# Designing a minibinder for HmrR

The target is the HTH-type transcriptional regulator HmrR from Microbacterium foliorum.

Target sequence: MPEQDLGTAWAAESDEHCLSIGEMVERTGVSERLLRYYEDKGLLHPERTSRGHRMYAPTDIPRANLIRFLIRGGFQTTQIRFLFDCIAHHIDVRPLCGELLVDLQSEVDRINEELQDLTRTRDYIASLLRGPDSRES

Starting binder sequence: SKEEQLEVLRSMKKKMEKVLKELERLYKEKKKELDKADGGDKEKIKEDLEDLKIMIAMAIIIIRKLSKFIKKVAAS

The predicted pose of the binder on its target:
Amino acid sequence: MPEQDLGTAWAAESDEHCLSIGEMVERTGVSERLLRYYEDKGLLHPERTSRGHRMYAPTDIPRANLIRFLIRGGFQTTQIRFLFDCIAHHIDVRPLCGELLVDLQSEVDRINEELQDLTRTRDYIASLLRGPDSRES
Amino acid sequence: SKEEQLEVLRSMKKKMEKVLKELERLYKEKKKELDKADGGDKEKIKEDLEDLKIMIAMAIIIIRKLSKFIKKVAAS
């Protein structure tokens, strides 16, 4: 396991998790033309099968949808590329985002911990509103 | 150039905050759809909710990184 927690996330080892371009259209609602456009702009990097067909990872689904929302939110494709490069590859991009270097898996793990903590905090507060309950562990 | 970097970063952060608010709105709407859905559509809606959670997490990470970077640039 080179990067112990990335093997399944990057899906190069299992074709069961990969999507054709048609499946991407179905899952994302993003047209084939836009998916190719995102690739041309360096925002998506699908693998190719031995026959040359595009093969997308499951994580490309939320990424493609996020790209669409970022464009609607007024981001230019070059800005989106810098943000993704900083997050995904730990690249020090001095002009715009030197501190966006992050191990993506580390950040996913940390976000999951924060979501668990937020859930516990919400549940604790809710128990106080319902009346005195056991809420400490 | 420092001022230009801060203007771009603050603009990007403001835009990301608007995107996050829209994603959160869509998540709430999609959850209401799940509560109303019968049988066959529930699984697709659950998949959409999981995708939205990941998009929201990515947006939060981006906002946190932008905020941290803005502070460092401003302090340099």

All structures and binding outcomes described here are computed predictions, not experimental measurements.

## Contacts with the target's G74 and R27

What does the binder mutation K15L do to the starting design?

The modelled interface deteriorates sharply, so the starting design remains the incumbent, the best so far. In the binder's first helix, K15 hydrogen-bonds to the backbone of target G74 and rests against target F75. Leucine's side chain cannot donate that bond, which may be why the mutant cannot be placed reliably on the target.

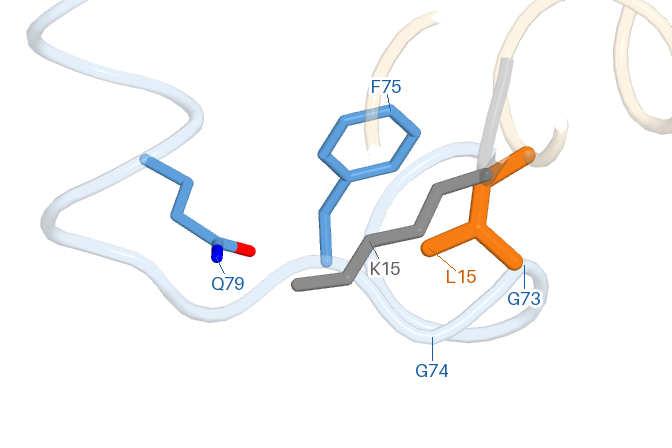
K15L beside target G73, G74, F75 and Q79, with the old side chain gray, the new one orange and target residues blue. In every panel, a dashed line is a polar contact in that particular model; a bond that most other predictions lack is treated as absent in the text.

How does E47L, in the binder's second helix, fare?

It improves the modelled interface, and this design becomes the incumbent on which the next mutations are made. Leucine gives up glutamate's salt bridge to target R27 but still lies against that arginine, whose hydrocarbon stem can suit a nonpolar neighbor. The binder also shifts, bringing its M58 against target I87, so the benefit may be partly indirect.

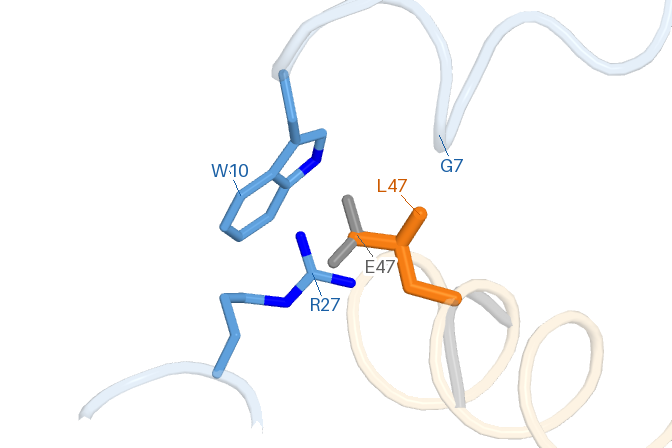
E47L with target G7, W10 and R27.

## The patch around the target's L83

What follows from I62T in the binder's second helix?

A large deterioration of the modelled interface follows. Isoleucine spans target L83 and I87, whereas the smaller, more polar threonine reaches only L83. As the pose shifts, binder M58 loses target I87 and binder K65 loses target C86. This greasy patch seems to need more hydrocarbon than threonine offers.

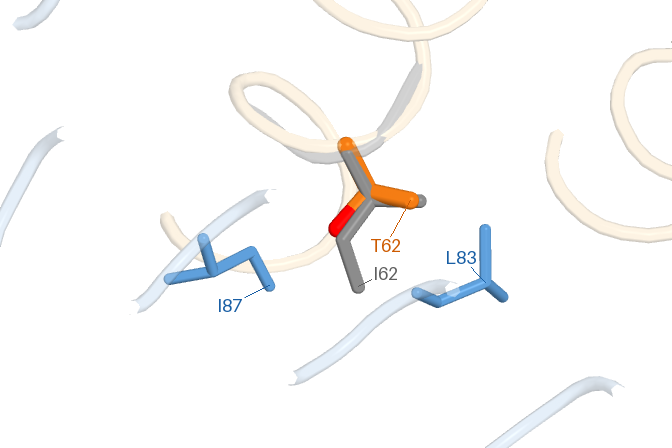
I62T with target L83 and I87.

And L66T, one turn farther along the binder?

The modelled interface deteriorates. Leucine sits against target L83, which threonine only grazes. Binder I62 picks up target F84 in the shifted pose, but that apparently does not repay the lost nonpolar contact.

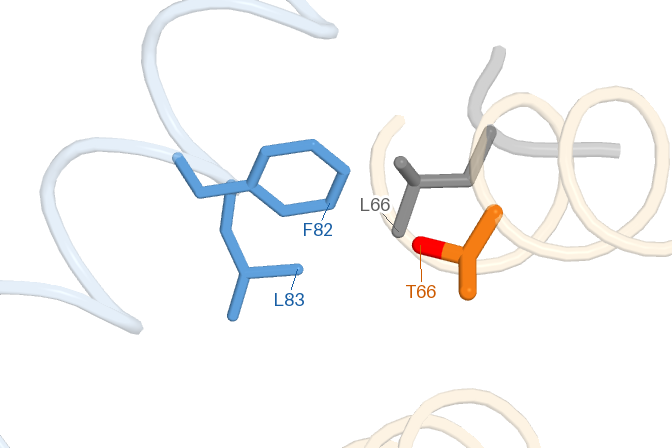
L66T with target F82 and L83.

## The binder's outer surface and the target's F69

What happens when I60D puts a charge on the binder's second helix?

The modelled interface is essentially unchanged, and the incumbent stays. Neither isoleucine nor aspartate makes lasting contact with the target, which probably explains the tolerance despite a shift in pose.

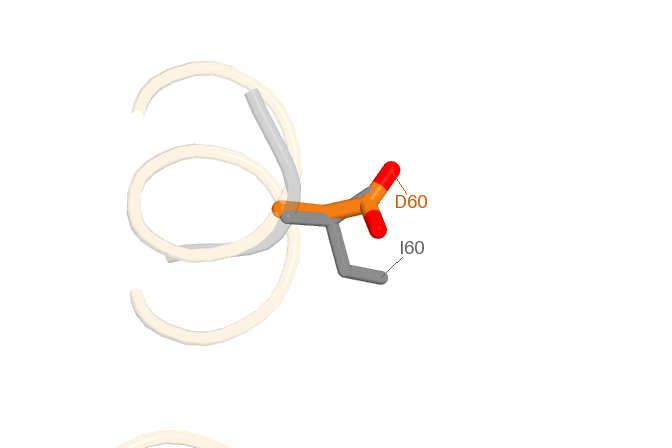
I60D, with no target residue near enough to draw.

Does K28I, in the binder's first helix, make a difference?

It leaves the modelled interface about level and is not kept. Lysine has no consistent target partner, while isoleucine meets target L115 in a shifted pose. An added hydrophobic contact does not necessarily bring a predicted gain.

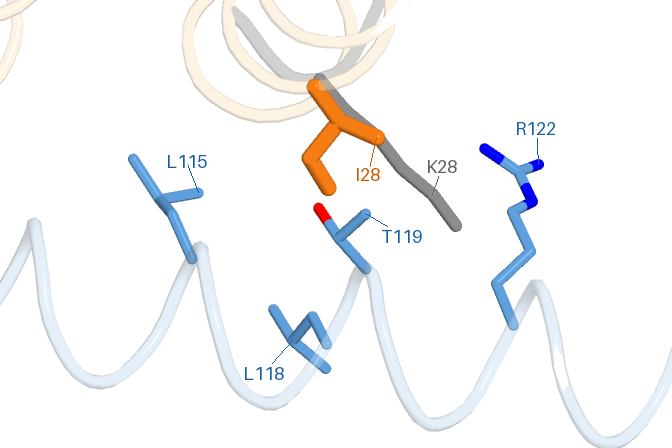
K28I with target L115, L118, T119 and R122.

How does the binder respond to L23Q?

The modelled interface neither improves nor deteriorates appreciably, so the incumbent stands. Leucine leans on the ring of target F69, but with glutamine the binder takes a different pose, where this residue just brushes target F82. The tie therefore does not show that glutamine can do leucine's job.

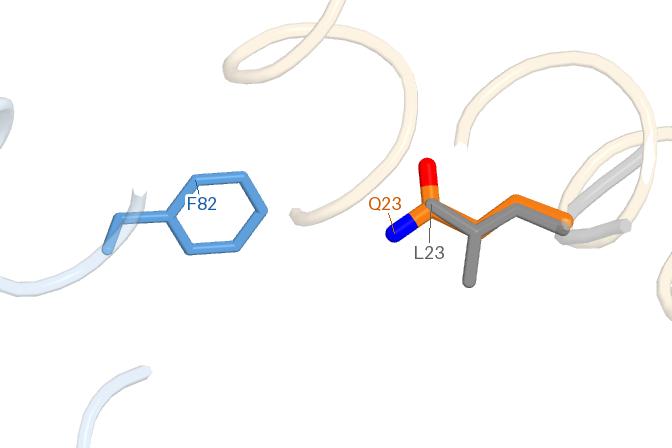
L23Q with target F82.

What is the effect of I56E in the binder's second helix?

This design's modelled interface deteriorates. The pose shifts, yet neither residue steadily touches the target, so the contacts do not explain the result.

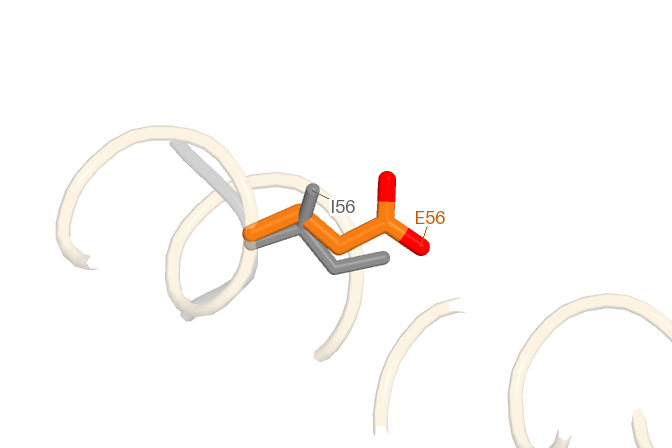
I56E, with no target residue in drawing range.

What does the binder mutation L23A bring?

It brings a steep deterioration in the modelled interface. Alanine still touches target F69, but the binder shifts: its M58 loses target F84 and I87, and its K65 loses target C86. Binder V19 gains target F69, and binder R64 forms a salt bridge with target E107, evidently without compensating. Since the longer glutamine is tolerated, albeit in another pose, lost bulk may matter here by changing how the helices sit.

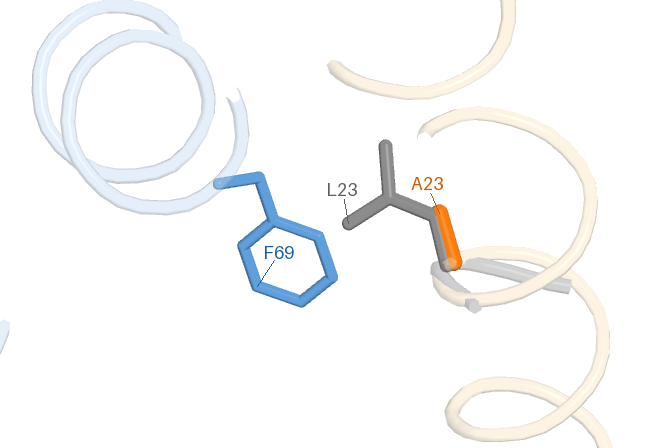
L23A with target F69.

## The hydrophobic face across both helices

What if the binder takes M16F and I62L together?

The modelled interface deteriorates. In the incumbent, M16 lies on target L70 and F75, and I62 on target L83 and I87. The mutant docks differently, with F16 against target F82, L83, C86 and I87, and L62 against target F75, Q79, F82 and L83. Both positions stay hydrophobic, suggesting that shape matters too, though neither mutation can be blamed alone.

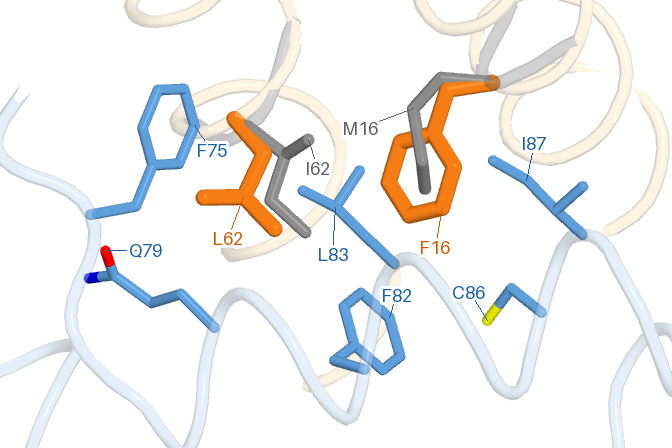
M16F and I62L with target F75, Q79, F82, L83, C86 and I87.

How do the binder mutations V19Y and I54L work as a pair?

Together they make the modelled interface deteriorate severely. V19 originally contacts target L70, and I54 target P62. In the different pose that results, Y19 meets target F82, C86 and I91, while L54 moves to target L101 and L104. The original site may favor compact, beta-branched side chains, but the two effects cannot be separated.

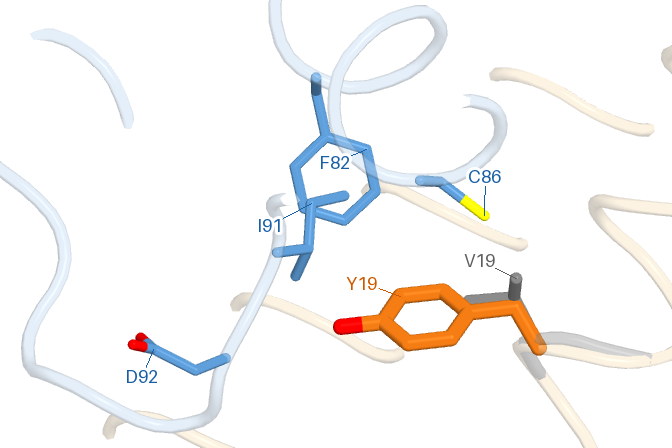
V19Y with target F82, C86, I91 and D92.

## Charged positions in and around the interface

Where do K31M and D51S take the binder?

They lead to a deterioration of the modelled interface. Position 31 has no stable target contact before or after. D51 forms a salt bridge with target R27 and touches target P62, whereas serine only skims target I61, P62 and N65 in a shifted pose. Losing the charge pair is a plausible cause, although K31M may contribute.

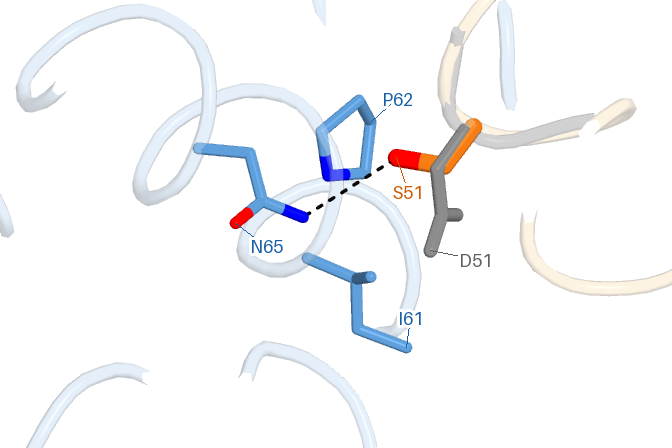
D51S with target I61, P62 and N65.

What comes of combining K15F and E24K in the binder's first helix?

The modelled interface deteriorates greatly, and no dependable pose emerges. E24 has no regular target partner in the incumbent, while K15 bonds to the backbone of target G74. Phenylalanine, like leucine, cannot supply that bond, which fits both results at position 15 without clearing E24K.

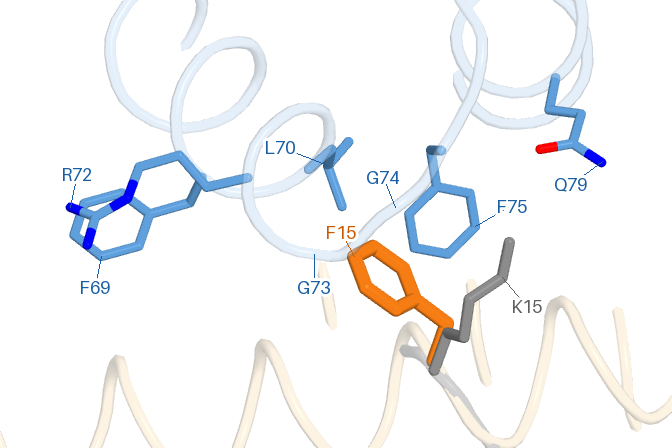
K15F laid onto the incumbent's pose, near target residues including G73, G74 and F75.

What about the binder mutation E24Q alone?

The modelled interface holds roughly steady, and the mutation is not carried forward. The pose shifts, but neither side chain engages the target consistently, so this negative charge appears dispensable.

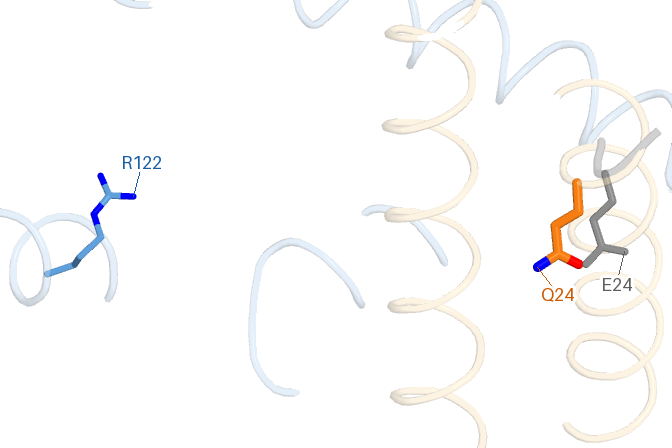
E24Q with target R122.

Does reversing a binder charge with E43K matter?

There is little change in the modelled interface, and the incumbent remains. The pose shifts, but this second-helix position has no persistent target contact with either charge, which likely accounts for the indifference.

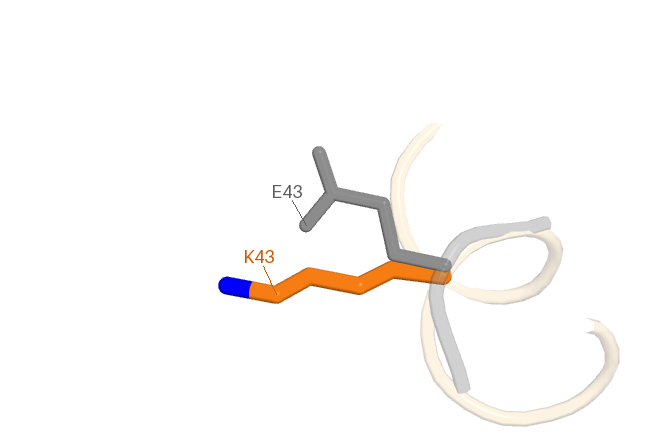
E43K, with no target residue close enough to show.

## Contacts with the target's F69, I87 and A88

What results from pairing L23I with I61N in the binder?

The modelled interface improves, making this design the incumbent. I23 keeps leucine's nonpolar contact with target F69. Binder I61 only grazes target I87, and its replacement is just as lightly in touch with target A88.

As the pose shifts, binder V19 gains target F69, binder I62 gains target F84, and binder K65 gains target I87. Meanwhile binder D51 leaves target P62, and binder M58 leaves target F84 and I87. This repacking may underlie the gain, but neither mutation can take the credit alone.

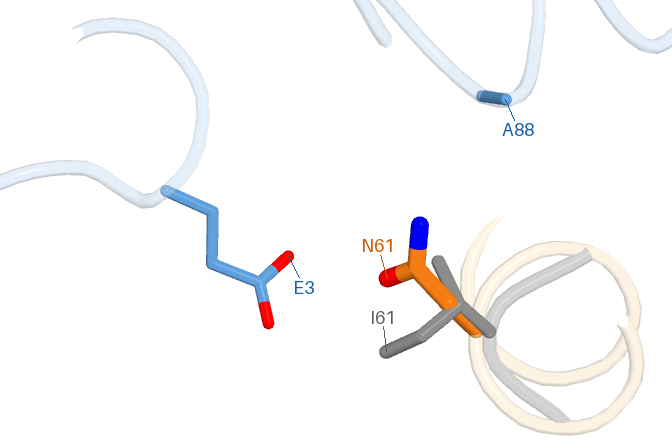
I61N with target E3 and A88.

## The whole interface

The best design carries L23I, E47L and I61N. Its modelled interface is confidently predicted and greatly improved over the start.

Final binder sequence: SKEEQLEVLRSMKKKMEKVLKEIERLYKEKKKELDKADGGDKEKIKLDLEDLKIMIAMAINIIRKLSKFIKKVAAS

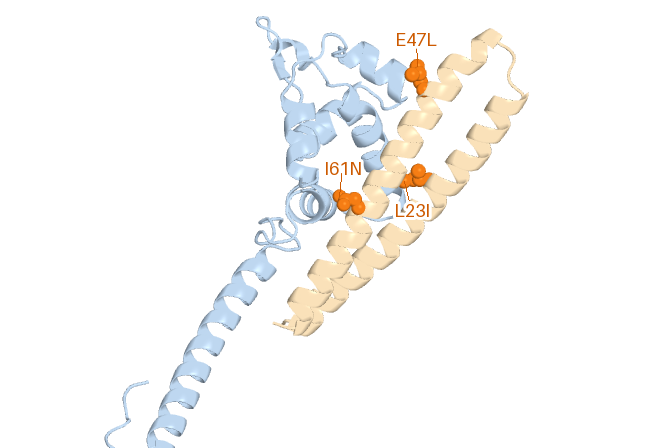
The final complex, with the target pale blue, the binder pale orange and side chains that differ from the start as orange spheres.

The predictions favor a hydrophobic face spanning both binder helices. On the first, M12 and M16 cover target F75 and L83, while V19, I23 and L26 gather around target F69. On the second, I54, M55 and M58 cover the area around target P62 and L66. Binder I62 meets target L83 and F84, and binder L66 and F69 meet target I87.

They also favor polar anchors around that face: lysine at binder position 15 for the backbone of target G74, and aspartate at 51 for target R27, with leucine at 47 alongside. In the final model, binder K65 also hydrogen-bonds to the backbone of target A88, and binder K72 pairs with target D92.

On the binder, the predictions disfavor a hydrophobic replacement for K15, threonine at 62 or 66, alanine at 23 and glutamate at 56. The pairs M16F with I62L, V19Y with I54L, and K31M with D51S are also disfavored. Overall, they favor keeping the polar anchors and filling the space between them with well-fitted nonpolar side chains.